Side-chain changes in an antibody Fv against CDGSH iron sulfur domain 3

The starting design was an antibody Fv that sat across a set of strands and neighbouring loops of mammalian CDGSH iron sulfur domain 3, using both of its chains. All structures and outcomes here were predicted computationally, and none was checked by experiment.

Target sequence: MPKDSLWKTSSREITGGRGGPECRLKQKPLIAQKTPIKVELKGGKRYKWCVCGRSKNQPFCDGSHLFQGTGLFPLWFKVKENRTVSLCTCKATQKPPYCDGTHKSQKIQCAQVGSPL

Starting design: VH: DVQLQESGPSLVKPSQTLSLTCSVTGDSITFGYWSWIRKFPGNRLEYMGFVNHDDVTDYNPSLKSRISITRDTSKNQYYLDLNSVTTEDTATYYCANIDKNYWGQGTLVTVSA VL: DIVLTQSPATLSVTPGNSVSLSCRASQSISNELHWYQQKSHESPRLLIKYVSYLLSGIPSRFSGSGSGTDFTLSINSVETEDFGMYFCQQDKTDLLTFGGGTKLEIK

This is the structural model for those sequences.
Amino acid sequence: MPKDSLWKTSSREITGGRGGPECRLKQKPLIAQKTPIKVELKGGKRYKWCVCGRSKNQPFCDGSHLFQGTGLFPLWFKVKENRTVSLCTCKATQKPPYCDGTHKSQKIQCAQVGSPL
Amino acid sequence: DVQLQESGPSLVKPSQTLSLTCSVTGDSITFGYWSWIRKFPGNRLEYMGFVNHDDVTDYNPSLKSRISITRDTSKNQYYLDLNSVTTEDTATYYCANIDKNYWGQGTLVTVSA
Amino acid sequence: DIVLTQSPATLSVTPGNSVSLSCRASQSISNELHWYQQKSHESPRLLIKYVSYLLSGIPSRFSGSGSGTDFTLSINSVETEDFGMYFCQQDKTDLLTFGGGTKLEIK
Repeated sequence: MPKDSLWKTSSREITGGRGGPECRLKQKPLIAQKTPIKVELKGGKRYKWCVCGRSKNQPFCDGSHLFQGTGLFPLWFKVKENRTVSLCTCKATQKPPYCDGTHKSQKIQCAQVGSPL
Repeated sequence: DVQLQESGPSLVKPSQTLSLTCSVTGDSITFGYWSWIRKFPGNRLEYMGFVNHDDVTDYNPSLKSRISITRDTSKNQYYLDLNSVTTEDTATYYCANIDKNYWGQGTLVTVSA
Repeated sequence: DIVLTQSPATLSVTPGNSVSLSCRASQSISNELHWYQQKSHESPRLLIKYVSYLLSGIPSRFSGSGSGTDFTLSINSVETEDFGMYFCQQDKTDLLTFGGGTKLEIK
């Protein structure tokens, strides 16, 4: 299974908490939306960008990665000063958490919302 | 394989500046959160702070005016400067990226006259 | 700052027995509690994220539980390779903090 370098977490691909020696495949992020979301961020405040694409509070984490056992964890980030930024919702950006235009690609535009990358 | 390697002096005199380099191979520091963490004698771990891909820094308030974390993406390195050290700054210093679970092997820095 | 208090400070165990290590937070950190192991002369090794998510490559004898302020790392049937320091770490607040550690040693 190739590892997704954009979503590198501290986790390995073994399911925890249930005691079995089962190897679960790390799930791919879901395309949450095909256009970024502009948000106003406060400088110095920590935010958690949704990596898994399953959050009901896009573009931010709502804890769904834990309840669904995806192995995809939120990305912490801060900005230096107050500013409005565009945050990725397709989950395929090469500059997480920021939109880099990847959502405009044929792969993303032809895919269904909610489908894995 | 990704490797983080600390380098710098192992002995620093009180009131001087402790300066360390983290050299990163196998991944780019252009994005992400690049941290310093130290372990004191007695095994207490302390998060010191980070620098990120927007050159945003965040420092432990206990180190506030004494600490600076910077980076040089052309060298794929990031740095710790800790000013005005005392013997209480004697510790093993780790560079780390917590989100990616990258850790250096650590370097012991002793502060003594 | 959020203080994480780990107990006991030292836990002596005969290999094959099971142990539980406690971590208590000074205020609620929801489920944002992670567990590390550190053996002598090694870097910290992440075992568990978000209370109970066992990382790939970590033996299934490790498990975690708890929420809010009280958290437990359990090791079922301790093996000789498990001796070392164990730290909890929280990232609920802007300042990441570690617990004081529990030394797991051979009885």

Numbering is sequential along each chain, rather than following an antibody scheme. Heavy-chain Y33 and light-chain D91 and L96 surrounded target W76. Heavy-chain CDR2 ran along target K78 to K80, while light-chain K49, Y50 and Y53 gathered around target F73. The backbone of light-chain CDR3 hydrogen-bonded to target R46.

The first mutant combined light-chain S56Q and D94L, and its predicted classification was affinity-reducing. The serine had only grazed target E13 and I14, and the aspartate had lightly touched target G44, R46 and K78. The mutant could not be placed reliably. Removing an acid near basic residues may have hurt, but the changes were not tested separately.

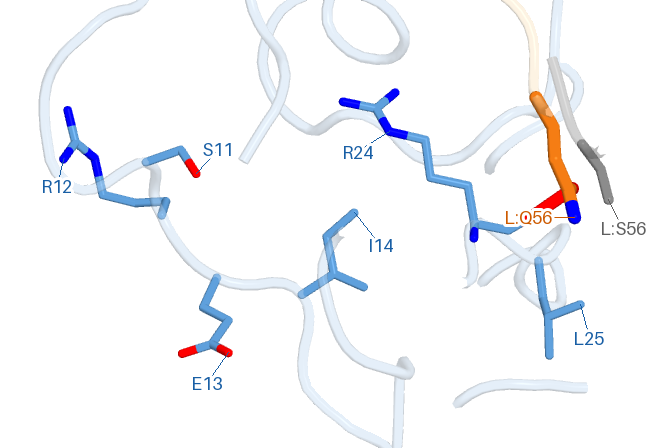
Light-chain S56Q near target E13, I14 and R24, with the old side chain in gray, the new one in orange and target residues in blue. Dashes in these pictures mark polar contacts in a single prediction; the description keeps to bonds found in a majority of the models.

Heavy-chain F31Y and D58P, when placed in the baseline (the best design so far), shifted predicted binding unfavourably. F31 had rested against target K95, and D58 had formed a salt bridge with target K78. No dependable pose emerged. Proline cannot make that bridge and also constrains the backbone, although the added tyrosine hydroxyl may have mattered too.

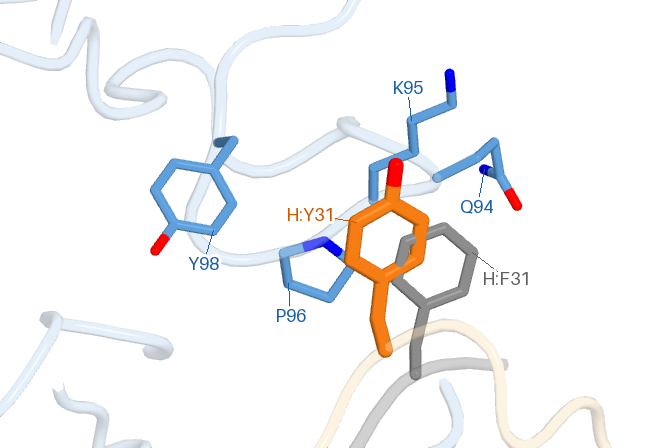
Heavy-chain F31Y with target Q94, K95, P96 and Y98.

With light-chain D91L and T93I, the modelled hold on the target was neither appreciably tighter nor looser. Both positions lost their backbone hydrogen bonds to target R46, but L91 still lay against target W76. The Fv shifted, and the backbone of light-chain L54 gained a hydrogen bond to target R24, perhaps offsetting the losses. The starting design remained the baseline.

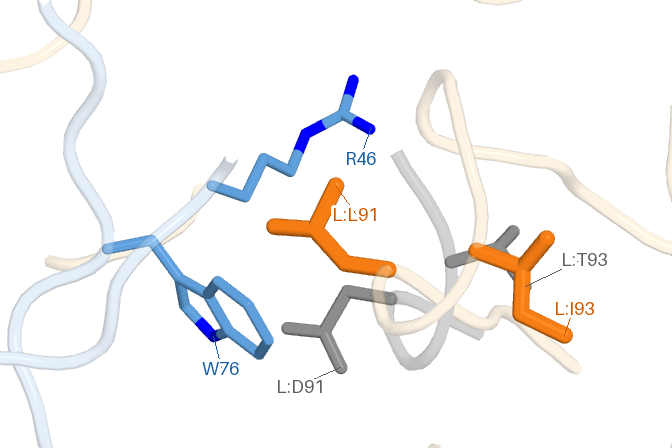
Light-chain D91L and T93I with target R46 and W76.

Under heavy-chain K100P plus light-chain E32L, interaction with the target was predicted to be disfavoured. The lysine had contacted target K8, and the glutamate had made a salt bridge with target K48. Leucine cannot replace that charge, and proline may have distorted heavy-chain CDR3, but the mutant's pose was too uncertain to support either explanation.

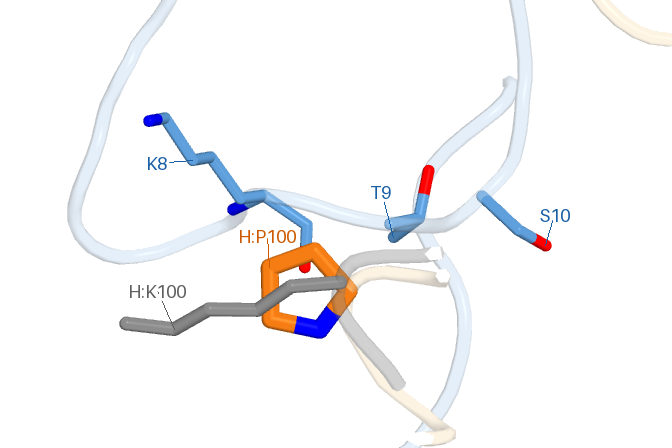
Heavy-chain K100P, laid onto the earlier design's pose, with target K8, T9 and S10.

The mutant carrying heavy-chain F31Q and light-chain L96V was computed to be affinity-reducing. The phenylalanine had packed against target K95 and the leucine against target W76. Both changes removed nonpolar surface, a plausible cost, though there was no trustworthy pose from which to read new contacts.

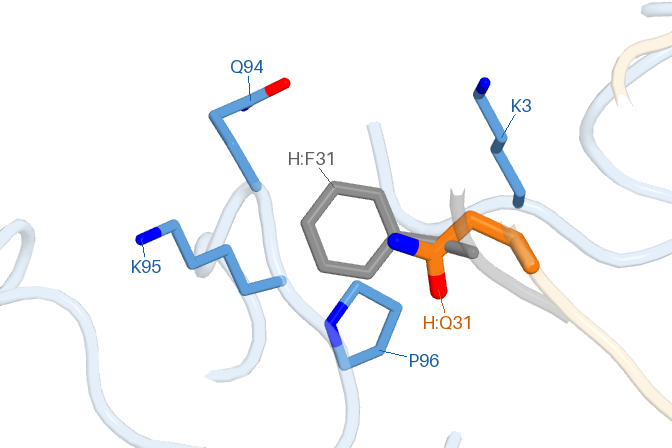
Heavy-chain F31Q with target K3, Q94, K95 and P96.

Putting heavy-chain D58N and light-chain S52R into the baseline moved predicted binding in an unfavourable direction. D58 had paired with target K78, whereas S52 had no consistent partner. The mutant's placement was unresolved. Asparagine keeps roughly the shape of aspartate without its charge, so the salt bridge was a suspect, as was adding arginine against a lysine-rich target.

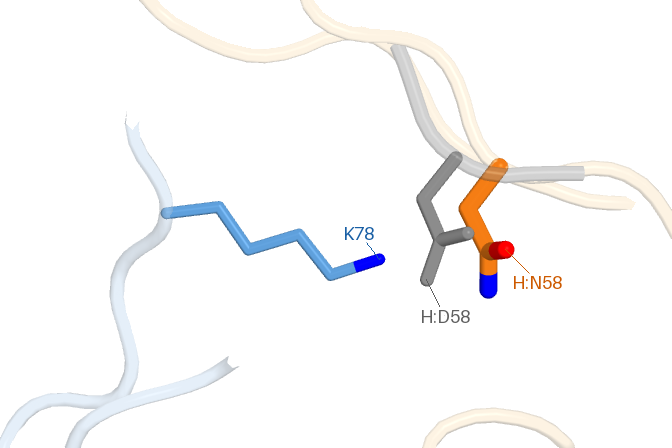
Heavy-chain D58N with target K78.

The changes light-chain K49N and D91V loosened the modelled hold. K49, a framework residue, had leaned on target F73, while D91 had contacted target R46 and W76. No reliable arrangement was found. Since leucine had been tolerated at position 91 in another pairing, losing the acid seemed an insufficient explanation; valine's branching or the shorter residue at 49 could have been responsible.

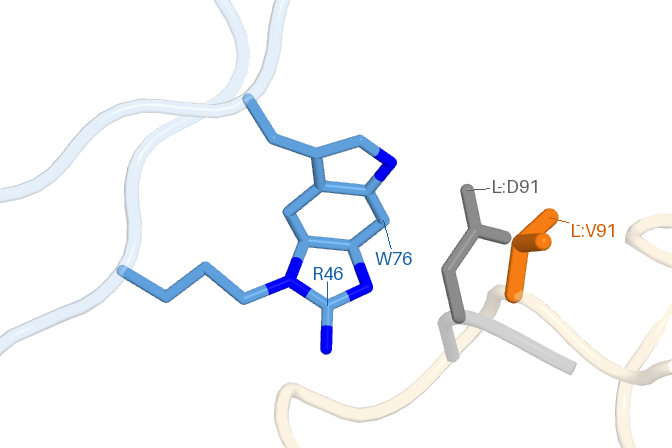
Light-chain D91V with target R46 and W76.

With heavy-chain D99Q alone, interaction was predicted to be favoured. The aspartate had rested on target L75, whereas glutamine packed against target W76 and hydrogen-bonded to its backbone. Glutamine is longer and can donate hydrogen bonds, which probably suited this strand. The pose also shifted, adding a hydrogen bond from the light-chain L54 backbone to target R24. This mutant became the baseline.

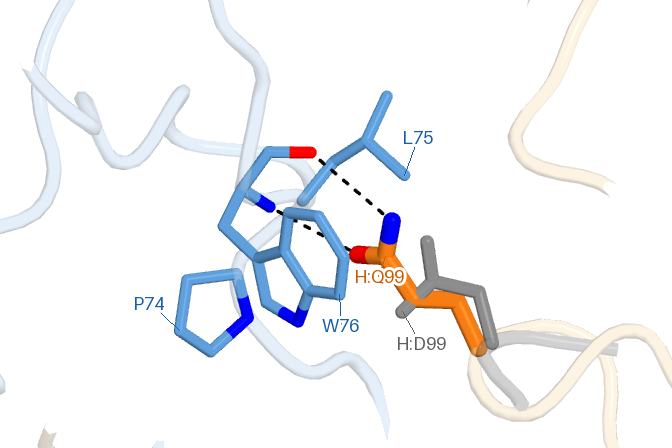
Heavy-chain D99Q with target P74, L75 and W76.

Adding heavy-chain Y33D and light-chain D91T gave a mutant predicted to be affinity-enhancing. Y33 had covered target W76 and F77 and bonded to the target K78 backbone; D33 instead hydrogen-bonded to W76. T91 kept the backbone bond to target R46 and restored packing against W76.

As the Fv moved, heavy-chain N52 and D54 gained hydrogen bonds to the target backbone at K78 and K80, respectively, and heavy-chain H53 gained one to target Y98. Contacts were lost between heavy-chain F50 and target W76, light-chain Y53 and target G69, and light-chain G57 and target E22. Removing a bulky ring may have let heavy-chain CDR2 settle better, but neither change could be credited alone. Both were carried forward.

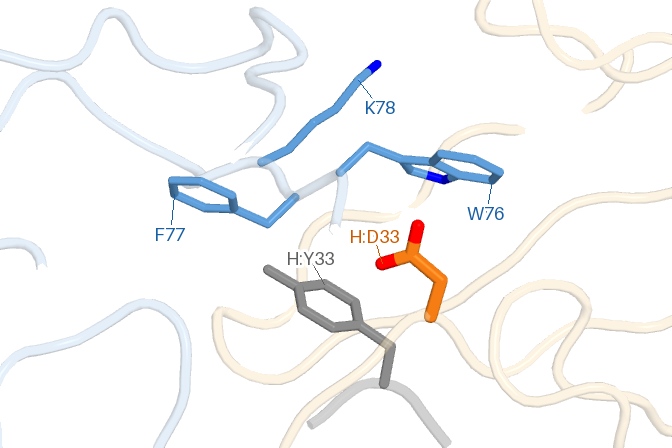
Heavy-chain Y33D with target W76, F77 and K78.

Heavy-chain F50M and light-chain L54D, placed in this baseline, shifted computed binding unfavourably. F50 had only brushed target K78, and L54 had lain over target G16 and G17. Neither replacement kept a steady contact. In the altered pose, heavy-chain K100 left target L6, and light-chain K92 lost its backbone bond to target R46. Aspartate was plausibly a poor cover for the glycine loop, since burying an unpaired charge is costly.

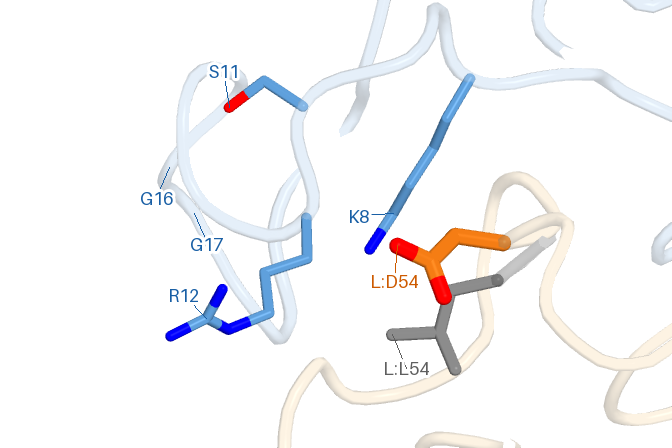
Light-chain L54D with target R12, G16 and G17.

With light-chain L54M and D94N, the predicted hold was far looser. Methionine touched target G19 instead of G16 and G17. D94 had by now formed salt bridges with target R46 and K78, which asparagine exchanged for hydrogen bonds to target G44 and R46. The Fv shifted, and heavy-chain F50, I98 and Q99 gained contacts, but heavy-chain H53 lost target Y98 and heavy-chain D54 lost its bond to target K80. The new contacts apparently did not make up for those surrendered.

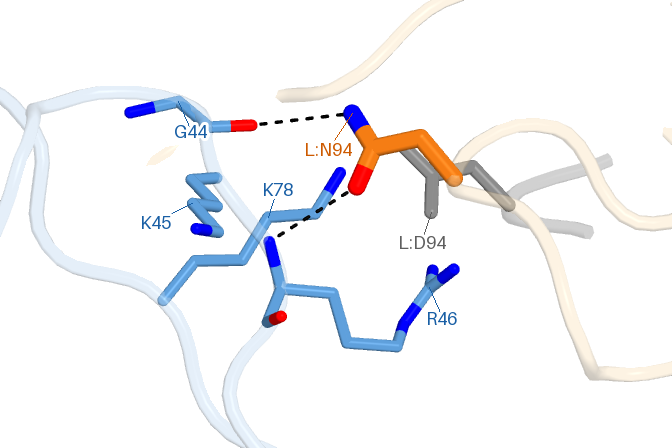
Light-chain D94N with target G44, K45, R46 and K78.

Under heavy-chain V56Y and D58E, the modelled interaction was favoured. Tyrosine kept valine's contacts with target K78, V79 and K80 and also reached target G44. Glutamate preserved the salt bridge to target K78 as the pose adjusted. A broad ring can lie along the nonpolar stems of lysines, and the longer acid may have given it room. The pair joined the baseline.

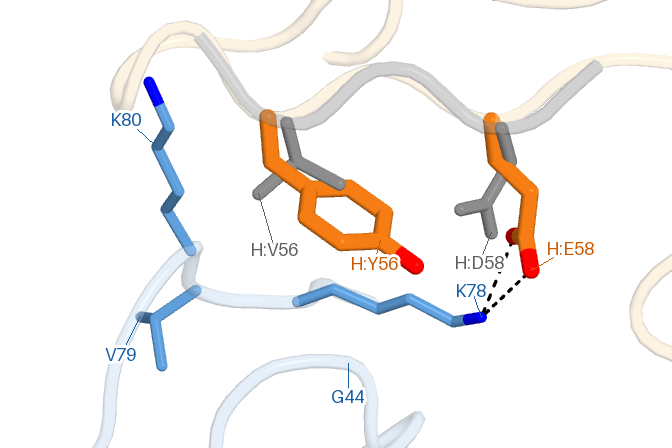
Heavy-chain V56Y and D58E with target G44, K78, V79 and K80.

The heavy-chain Y56E mutant was predicted to be strongly affinity-reducing. Glutamate still touched target K78 and K80 but lost G44 and V79, and made no salt bridge with either lysine. The shifted pose added contacts from heavy-chain D54 to target K80 and light-chain D94 to target R46. This single change suggested that packing mattered more here than complementary charge.

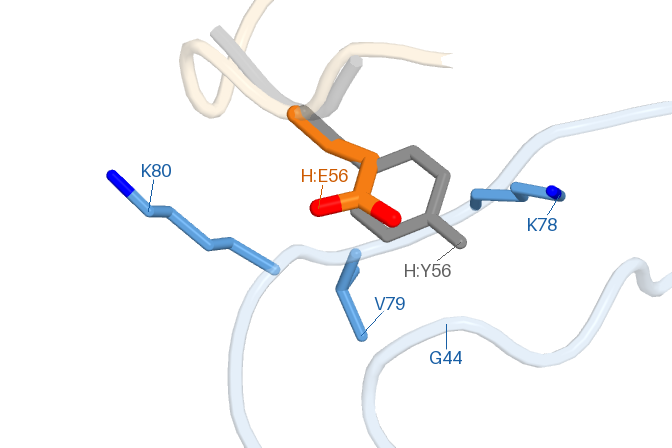
Heavy-chain Y56E with target G44, K78, V79 and K80.

Light-chain Y50H, when placed in the baseline, left predicted binding about where it was. Despite a shift in pose, histidine lay against target F73 as tyrosine had, so either flat ring seemed adequate. The baseline kept tyrosine.

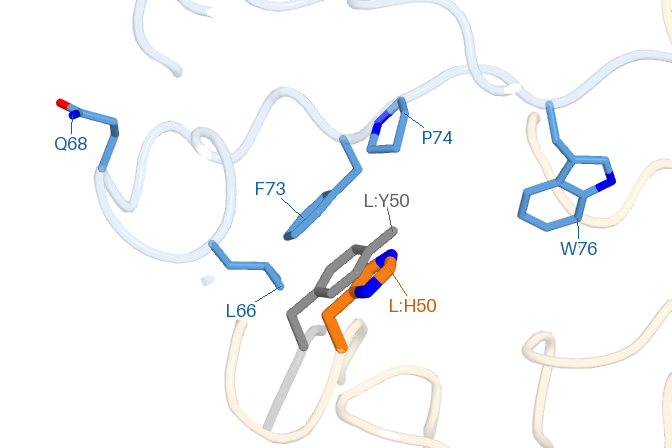
Light-chain Y50H with target L66, F73 and P74.

The effect of heavy-chain D54K and Y56M on the computed hold was to make it much looser. D54 had touched target V79, bonded to the target K80 backbone and formed a salt bridge with target R83, while Y56 had spanned target G44 and K78 to K80. The mutant had no credible pose. Reversing the charge beside an arginine and removing the ring could both have contributed.

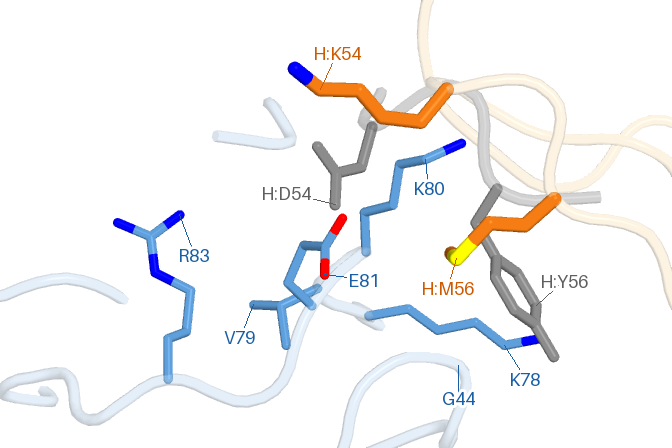
Heavy-chain Y56M and D54K with target G44, K78, V79, K80 and R83.

The best design overall carried heavy-chain Y33D, V56Y, D58E and D99Q with light-chain D91T. It was predicted to bind far better than the start, with a confidently modelled interface.

Final design: VH: DVQLQESGPSLVKPSQTLSLTCSVTGDSITFGDWSWIRKFPGNRLEYMGFVNHDDYTEYNPSLKSRISITRDTSKNQYYLDLNSVTTEDTATYYCANIQKNYWGQGTLVTVSA VL: DIVLTQSPATLSVTPGNSVSLSCRASQSISNELHWYQQKSHESPRLLIKYVSYLLSGIPSRFSGSGSGTDFTLSINSVETEDFGMYFCQQTKTDLLTFGGGTKLEIK

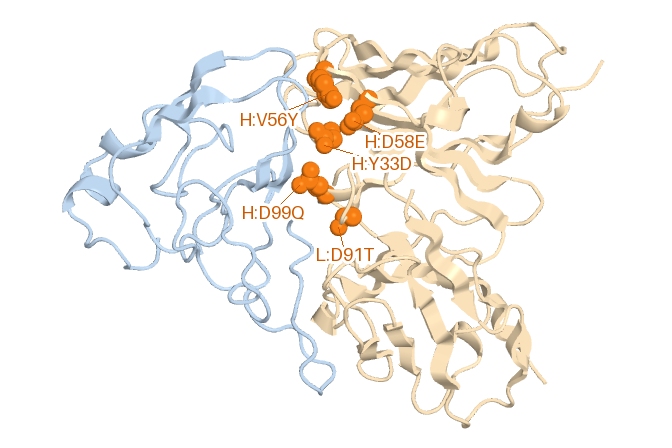
The whole final complex, with the target in pale blue, the binder in pale orange and side chains that differ from the start as orange spheres.

The predictions favoured a binder that followed target W76 to K80 with both packing and hydrogen bonds to the backbone. The clearest evidence, from single changes, supported glutamine over aspartate at heavy-chain 99 and tyrosine over glutamate at heavy-chain 56. Small polar residues, aspartate at heavy-chain 33 and threonine at light-chain 91, were favoured as a pair. Rings covered the flanks, with heavy-chain F31 and H53 at target Y98 and light-chain Y50 and Y53 at target F73, where histidine also served at 50.

The predictions also favoured keeping acids at heavy-chain 54 and 58 and light-chain 32 and 94, facing target R83, K78, K48 and K78, respectively. They argued against neutralising or reversing those charges, introducing proline at the interface, or replacing heavy-chain F31 or light-chain L54, although each of those warnings rested on paired changes.